User: The target is a transcriptional regulator from Pseudomonadaceae with an XRE-family helix-turn-helix domain. Its sequence, possibly just one domain of the protein, is: MDLKQAFGVALRQLRNKRNLSQEDFSDISSRTYMSSLERGLKSPTIDKIQQISDVLEIHPVSIMVATYLAGNPGTTIEALFERVESDLDVVDC

The starting antibody Fv is: VH: QVQLLQSGAELVRPGSSVKISCKASGYDFTIYFMHWVKQRPGQGLEWIGQIFVYNGSTHYNGNFRDKATLTADKSSSTAYMHLSSLTSEDSAVYFCARSDIFSSAFDYWGQGTLVTVSA VL: DIQMTQSPASLSVSVGETVTITCRASENIRRALIWYQQKQGKSPQLLVYAASKLADGVPSRFSGSGSGTQYSLKINSLQSEDFGSYYCQHGRKFPFTFGAGTKLEIK

Modelled complex:
């Protein structure tokens, strides 16, 4: 599964959990563009991810976590967070 | 209303195989995980494995890797588990259960399918 | 594999009592702890996920707590519909595993 497909899966599940339609994003994108994202046909910009997350009322990092989990079904969210913590480890001393 | 409806009870002979179905309705079947869980009489629960319906990706409990095969049919919204080389140890109730992509919690379960393996 | 040790194996209690069931993991599961209720002859039903979050429709007399390797499910003011079996599960990594269960019976 490529990242566009993974983003589309994540977006569909998050939108459905919020009980939103694609039309509820009309202030930031056309319904056609939203449909293209959910079908994995388009790659959103960082700015678009922020706009989408504002409509969903979640942090934009949460969309990207969901995207990575959809693209890597052999990984749990806890395993992903452990890797992120390891990658971002900054020596405080 | 999310529903998972499993196929009926099976009475089978040792050495044979069985295929259990789990028909989903009330949600987008293609973007959720389907899990399978074994419960022997008077005993606890054992996770068999999962399938991501979107692309058919599977992960198995090692105890079931040579026993169970998980598949799904998007067009019929049905998940399947095939159990091979049946023995009396395979006699159990088998559940299908759904999870989203964020958590490992199984929020909806099928009614269970009793498999009885007897000579 | 992560071992889930659940206690007690059974409890005989009366309506109105407060019950605590515990679950210990063989390693840190980072609050990836789930509780299920299973009534006799029925499928399991989700009660608690992420150690402390109640599933939709679960009465507030249920509560989950814990971190690291130690987790608990508490039932305040037990009701007649609460009798049955309870299972913990971890979701930390594959394979997912369950505790052996706690059977909650009428005294």
């Amino acid at each position: 599964m490529d990242l566009k497909q993974a983003f589309g899966v994540a977006l569909r599940q998050l939108r459905n959990k919020r009980n939103l339609s694609q039309e509820d994003f009309s202030d930031i994108s056309s319904r056609t563009y939203m449909s293209s994202l959910e079908r994995g046909l388009k790659s959103p910009t960082i700015d678009k991810i922020q706009q989408i997350s504002d409509v969903l009322e979640i942090h934009p990092v949460s969309i990207m976590v969901a995207t990575y989990l959809a693209g890597n079904p052999g990984t749990t969210i806890e395993a992903l967070f452990e890797r992120v913590e390891s990658d971002l480890d900054v020596v405080d001393c | 209303q999310v529903q998972l409806l499993q196929s009926g009870a099976e009475l089978v002979r040792p050495g044979s195989s069985v295929k259990i179905s789990c028909k989903a309705s009330g949600y987008d079947f293609t973007i959720y995980f389907m899990h399978w869980v074994k419960q022997r009489p008077g005993q606890g629960l054992e996770w068999i494995g999962q399938i991501f319906v979107y692309n058919g990706s599977t992960h198995y409990n090692g105890n079931f890797r040579d026993k169970a095969t998980l598949t799904a049919d998007k067009s019929s919204s049905t998940a399947y588990m095939h159990l091979s080389s049946l023995t009396s140890e395979d006699s159990a109730v088998y559940f299908c259960a759904r999870s989203d992509i964020f958590s490992s919690a199984f929020d909806y379960w099928g009614q269970g399918t009793l498999v009885t393996v007897s000579a | 594999d992560i071992q889930m040790t659940q206690s007690p194996a059974s409890l005989s209690v009366s309506v109105g009592e407060t019950v605590t069931i515990t679950c210990r993991a063989s390693e840190n599961i980072r609050r990836a702890l789930i509780w299920y209720q299973q009534k006799q002859g029925k499928s399991p039903q989700l009660l608690v996920y992420a150690a402390s979050k109640l599933a939709d429709g679960v009465p507030s007399r249920f509560s989950g707590s814990g971190s690291g390797t130690q987790y608990s499910l508490k039932i305040n003011s037990l009701q007649s519909e609460d009798f049955g079996s309870y299972y913990c599960q971890h979701g930390r990594k594959f394979p997912f595993t369950f505790g052996a269960g706690t059977k909650l019976e009428i005294k």

Where does it sit?

Expert: Across several helices and a loop. Numbering runs sequentially along each chain, not by an antibody scheme. Binder residues are marked HC (heavy chain) or LC (light chain), and unmarked ones are the target's. The HC faces the helix bearing V9, R12, Q13 and K17, along with M1, A66, A70 and loop residue P73. The LC meets G74 and T76 in that loop, then the acidic E78, E82 and E85.

All structures and binding effects here are model predictions, so experiments might show something different.

User: Each step is compared with the reference, the best design so far. Is HC I31N + LC R30K an improvement or a regression on the start?

Expert: A large predicted regression. HC I31 lies against V9, R12 and Q13, and LC R30 forms a salt bridge with E85. The variant cannot be placed reliably, so its contacts are unknown. Losing a nonpolar side chain beside V9 may hurt, as may losing arginine's broad charged tip.

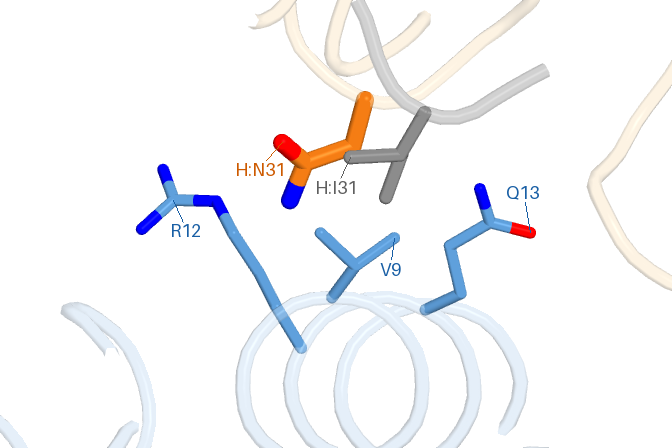
HC I31N near target V9, R12 and Q13, with the old side chain gray, the new one orange and target residues blue. Throughout, dashed lines are the polar contacts of just the one model drawn; the text counts only contacts that most of the models share.

User: Tell me whether HC F52Y + LC G91A leaves the antibody binding better or worse.

Expert: Worse, by prediction. HC Y52 keeps the contacts with M1, A70 and P73 and adds a hydrogen bond to the A70 backbone. LC A91 still grazes T76 but no longer E78. Elsewhere, HC D100 loses its packing with K17 and HC I101 leaves A66, which may outweigh the new bond.

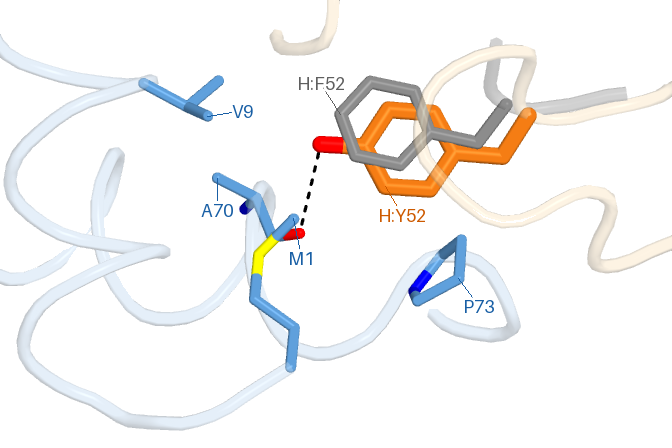
HC F52Y with target M1, V9, A70 and P73.

User: If HC T30D + HC F102L were the only difference, would binding stay the same?

Expert: No, it is predicted to increase, and this becomes the reference. HC F102 touches Q13, L14, K17 and A66, while leucine keeps only A66. HC D30, like the threonine, just brushes R12. HC D28 gains a hydrogen bond to N16, and LC R92 loses its packing with E78. Extra negative charge near R12 may help, but the contacts don't fully explain the gain.

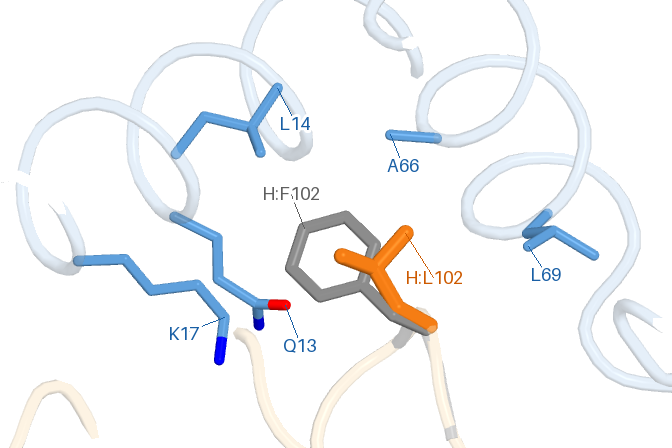
HC F102L with target Q13, L14, K17, A66 and L69.

User: Does HC H59R + LC R92T improve on that reference or fall behind?

Expert: Neither; it is predicted to perform on par, so the reference stands. HC R59 trades packing against G74 for a hydrogen bond to its backbone. LC T92 gives up the E82 salt bridge, rests against E78 and keeps the backbone hydrogen bond to T76. The trades may cancel.

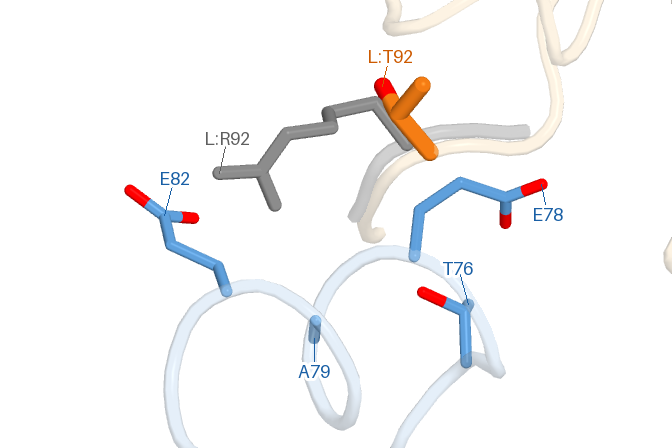
LC R92T with target T76, E78, A79 and E82.

User: Is binding stronger or weaker with HC Y32D + HC D100S?

Expert: Predicted binding is weaker. HC D32 hydrogen-bonds to Q13 where the ring used to lie against it. HC S100 loses both the packing and the salt bridge with K17, and HC I101 swaps A10 for A70. A neutral serine cannot balance the lysine's charge, a plausible cost.

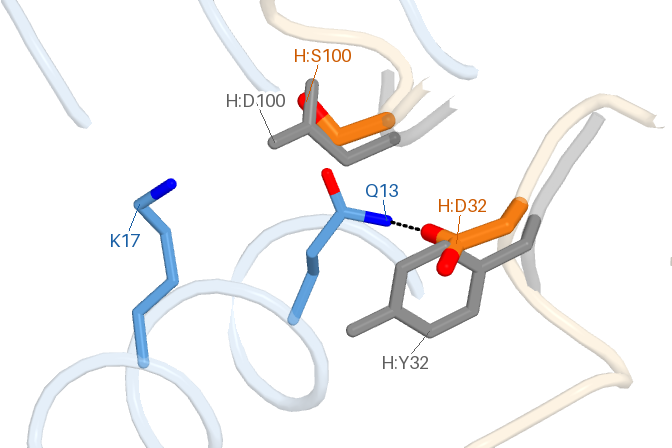
HC D100S + HC Y32D with target Q13 and K17.

User: Would binding be unchanged with HC D100E + LC F94L?

Expert: No, it is expected to rise, and both replacements enter the reference. HC E100 keeps the K17 salt bridge, and LC L94 still meets G74. HC I101 loses A10, but HC F52 reaches V9, HC N55 reaches M1 and HC H59 reaches P73. The longer acid or the smaller leucine may let the HC settle closer.

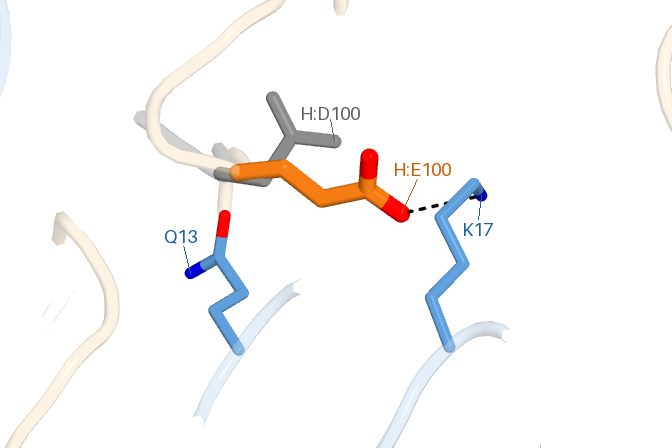
HC D100E with target Q13 and K17.

User: Is HC S104P + LC R92Y an improvement or a regression?

Expert: A predicted improvement, and the new reference. LC Y92 keeps the backbone bond to T76, exchanges the E82 salt bridge for a hydrogen bond, and lies against E78 and A79. LC R30 gains packing and a backbone hydrogen bond at E78. HC S104 only skims T76 and the proline has no lasting contact, though it might stiffen its loop. Either replacement could contribute.

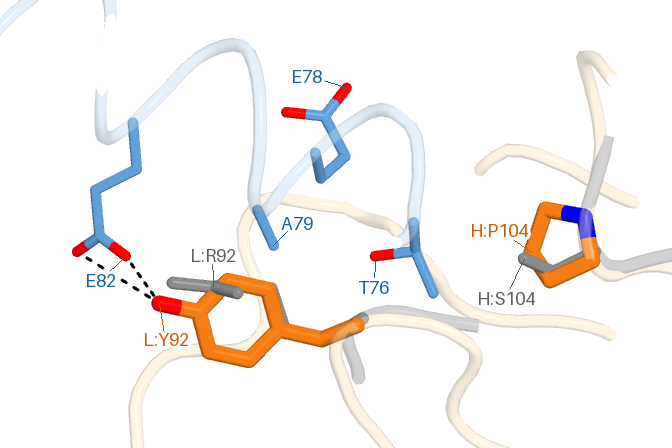
LC R92Y + HC S104P with target T76, E78, A79 and E82.

User: With HC F33Y + LC R30A, does the antibody hold the target more tightly or less?

Expert: Far less tightly, as modelled. HC Y33 still sits against P73. In the reference, LC R30 forms salt bridges with E78 and E85 and bonds to the E78 backbone, whereas alanine keeps only a contact with E82. LC N28 gains a bond to E82, but HC packing loosens at M1, K17 and A70. Removing a positive charge from this acidic patch is the likelier cause.

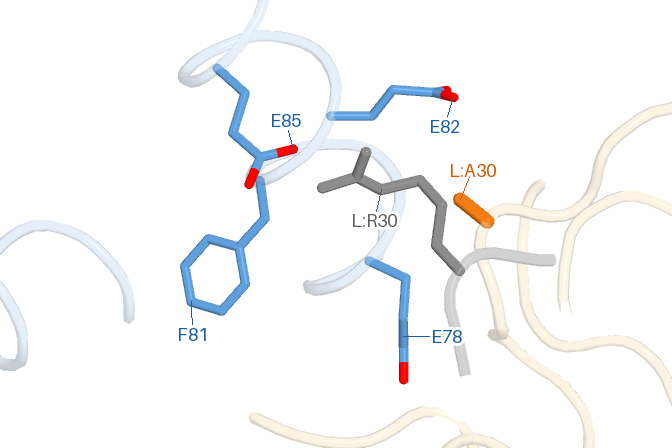
LC R30A with target E78, F81, E82 and E85.

User: With HC E100K + LC Y92V, would binding hold steady?

Expert: No, it is predicted to fall sharply. HC K100 loses the salt bridge and puts a like charge near K17, which it hardly contacts. LC V92 retains only the backbone bond to T76, giving up E78, A79 and E82. Both losses could matter.

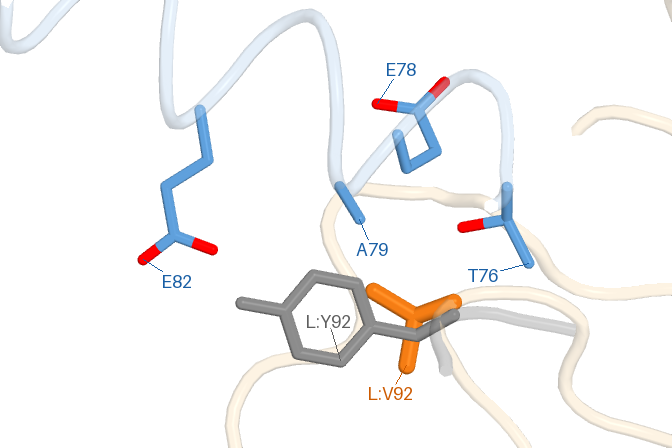
LC Y92V with target T76, E78, A79 and E82.

User: Is HC D30W + LC F96K a gain or a regression?

Expert: A large regression in predicted binding. HC W30 rests on R12, which the aspartate only brushes, but LC K96 loses the ring's contact with T76. HC contacts with M1 and V9 thin out, and LC R30 loses its bond to the E78 backbone. A lysine with no target partner may be costly, as may removing the acid near R12.

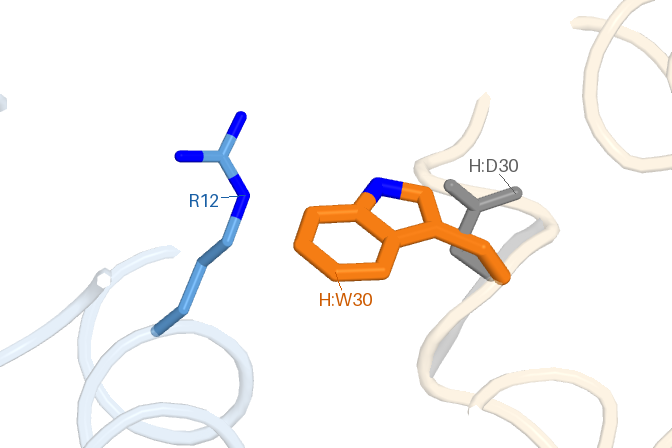
HC D30W with target R12.

User: Tell me whether HC E100G + HC L102F binds better or worse.

Expert: Worse, the predictions say. HC F102 regains Q13, L14 and K17 while leaving V65, but HC G100 has no side chain to pair with K17. Despite new HC contacts at A10 and P73, others at M1 and V9 disappear. The restored ring apparently cannot make up for the missing acid, and may be no help itself.

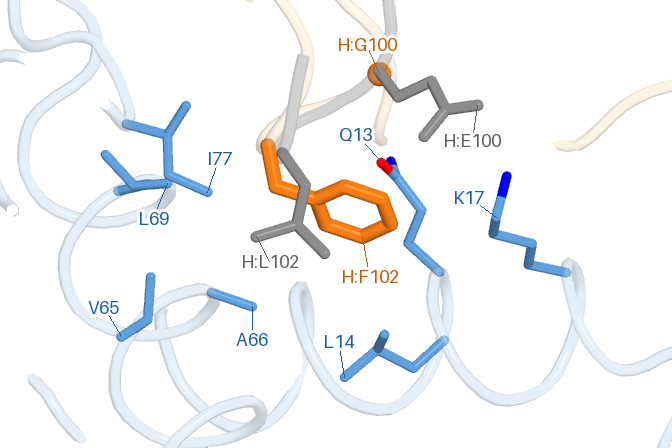
HC L102F + HC E100G with target Q13, L14, K17, V65, A66, L69 and I77.

User: Would HC F52I + HC I101V leave binding where it is?

Expert: No, computed binding drops steeply. HC I52 keeps P73 but loses M1, V9 and A70. HC V101, one carbon shorter, no longer reaches V9 or L69. HC Y54 picks up Q5, while LC R30 lets go of E78. Both replacements stay nonpolar, which suggests that size and shape matter on this patch.

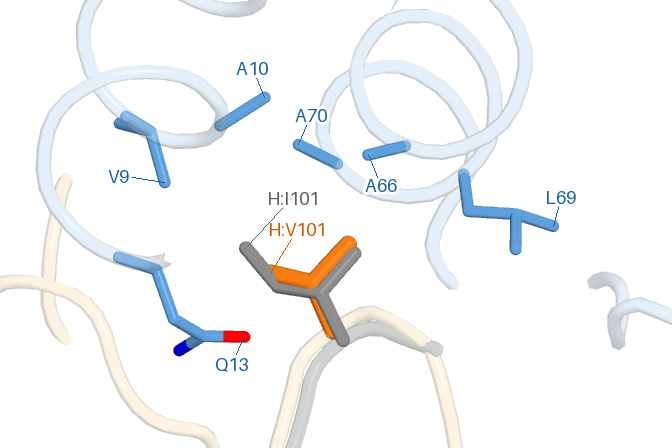
HC I101V with target V9, A10, Q13, A66, L69 and A70.

User: Does HC Y32R + HC F52T count as an improvement or a regression?

Expert: A severe predicted regression. HC R32 scarcely meets Q13, and HC T52 holds only P73. HC Y54 moves from M1 toward Q5 and A70, HC N55 also leaves M1, and HC D28 loses its bond to N16. Besides the lost rings, a positive charge facing a helix that carries R12 and K17 may be unfavorable.

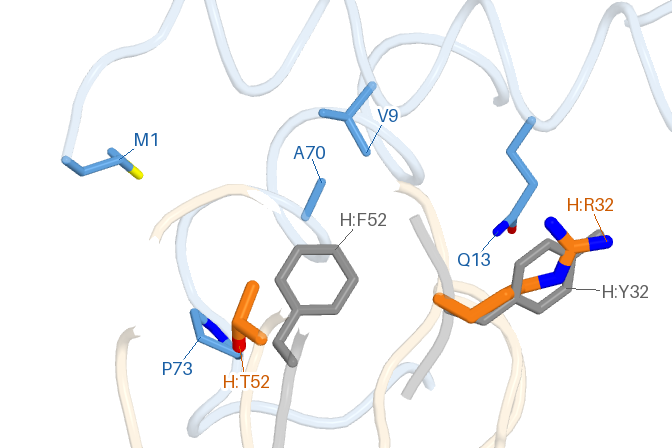
HC F52T + HC Y32R with target M1, V9, Q13, A70 and P73.

User: And HC Y32T + HC F52A, better or worse than the reference?

Expert: Worse in prediction. HC T32 only grazes Q13, HC A52 keeps just P73, and HC L102 loses V65. HC Y54 gains packing and a backbone bond at A70, and HC E100 meets Q13, perhaps compensating in part. The drop is milder than in the previous step, though the contacts don't establish why.

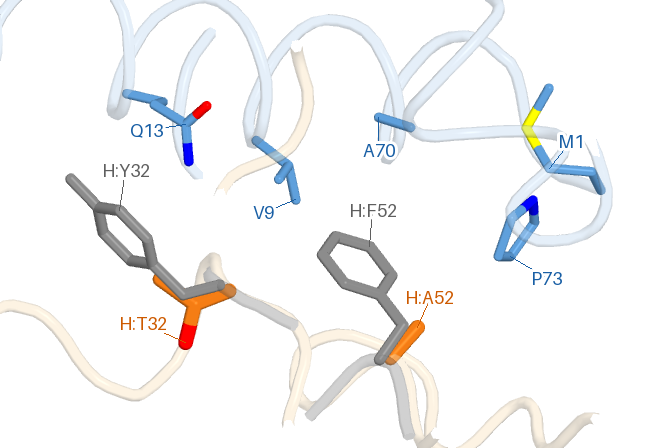
HC F52A + HC Y32T with target M1, V9, Q13, A70 and P73.

User: If only HC Y32L + LC R30K were changed, would binding stay the same?

Expert: No, it is expected to decrease. HC L32 makes little contact with Q13. LC K30 keeps the charge and touches E82, but forms neither salt bridge nor the bond to the E78 backbone. HC contacts with V9 and V65 also fade. Arginine's forked tip may span these glutamates in a way lysine cannot.

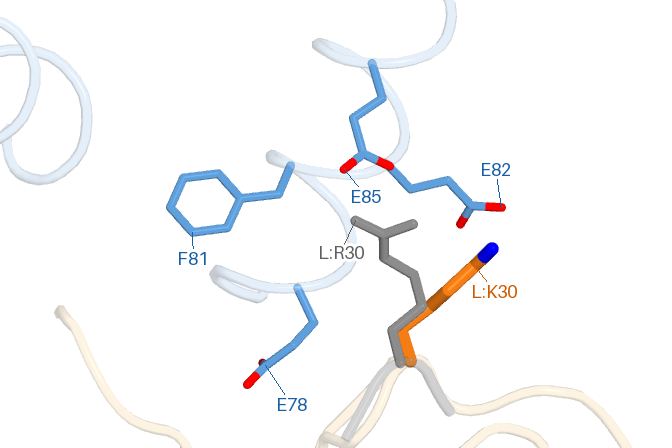
LC R30K with target E78, F81, E82 and E85.

User: Is HC Y54N + LC L94Y an advance or a regression?

Expert: A major regression, as computed. HC N54 keeps M1 but loses V9. LC Y94 still meets G74 and adds T76 and a bond to the P73 backbone, yet HC H59 loses both P73 and G74. The tyrosine may crowd the histidine out, while the asparagine covers less nonpolar surface.

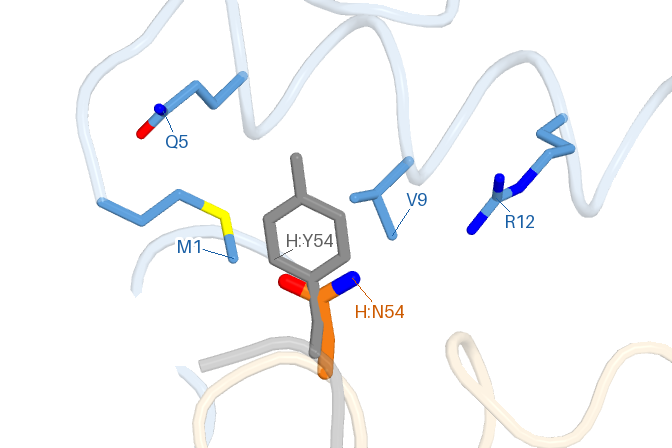
HC Y54N with target M1, Q5, V9 and R12.

User: Does the HC F33V + HC H59N variant bind better or worse than the reference?

Expert: Much worse, by prediction. HC V33 no longer holds P73, and HC N59 only skims P73 and G74. HC S57 reaches P73 and HC Y54 reaches A70, but HC F52 loses M1 and V9, and HC D28 loses N16. The two rings probably help cradle the target's loop.

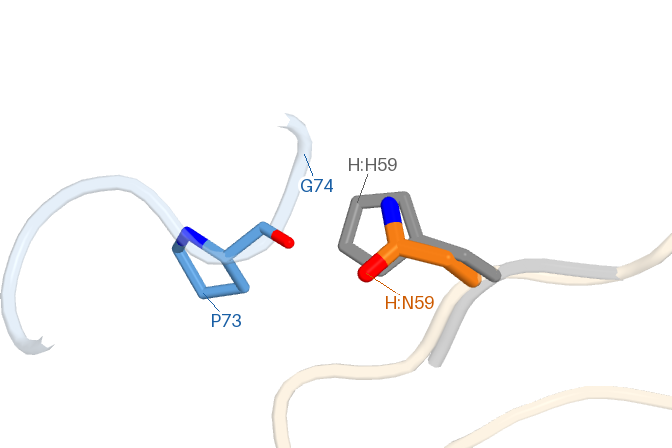
HC H59N with target P73 and G74.

User: Would binding be the same with HC D28V + HC L102G?

Expert: No, modelled binding decreases. HC V28 can make neither the R12 salt bridge nor the N16 hydrogen bond. HC G102 gives up V65 and A66 and merely brushes L69 and I77, while LC R30 loosens at E78. The lost charge pair and the lost nonpolar bulk could each contribute.

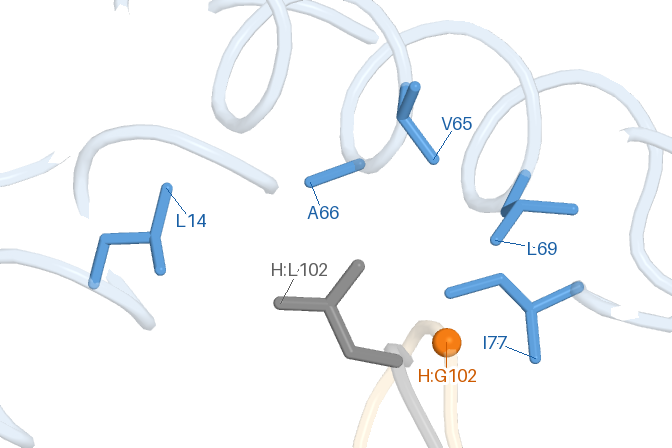
HC L102G with target L14, V65, A66, L69 and I77.

User: Which design comes out best overall?

Expert: The reference from step seven, carrying HC T30D + HC D100E + HC F102L + HC S104P + LC R92Y + LC F94L. It is predicted to bind far better than the start, with a confidently modelled interface. Its sequence is: VH: QVQLLQSGAELVRPGSSVKISCKASGYDFDIYFMHWVKQRPGQGLEWIGQIFVYNGSTHYNGNFRDKATLTADKSSSTAYMHLSSLTSEDSAVYFCARSEILSPAFDYWGQGTLVTVSA VL: DIQMTQSPASLSVSVGETVTITCRASENIRRALIWYQQKQGKSPQLLVYAASKLADGVPSRFSGSGSGTQYSLKINSLQSEDFGSYYCQHGYKLPFTFGAGTKLEIK

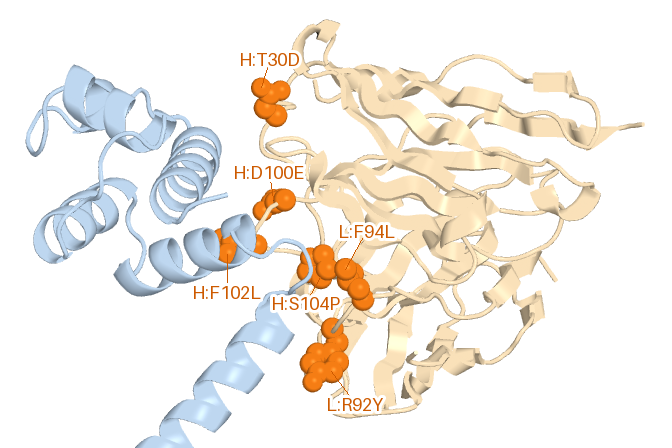
The final complex, with the target pale blue, the binder pale orange and side chains that differ from the start as orange spheres.

User: What does this target want from a binder?

Expert: The predictions favor a well-filled nonpolar center flanked by complementary charges, although replacements come in pairs, so each position's role is inferred.

On the basic helix, they favor acids at HC 28 for R12 and HC 100 for K17, with HC I31 and HC Y32 against Q13. In the center, they favor HC F52 and HC Y54 over M1 and V9, HC I101 reaching V9 and L69, and HC L102 on V65 and A66. Around the loop, they favor rings at HC 33, HC 59 and LC 96, with leucine at LC 94. On the acidic helix, they favor LC R30 bridging E78 and E85, and LC Y92 covering E78 and A79 while bonding to E82.

They disfavor shrinking the central side chains, removing the acid opposite K17, replacing LC R30 even with lysine, and adding positive charge at HC 32, HC 100 or LC 96. A new hydrogen bond is not enough to raise predicted binding in the variants that lose packing around it.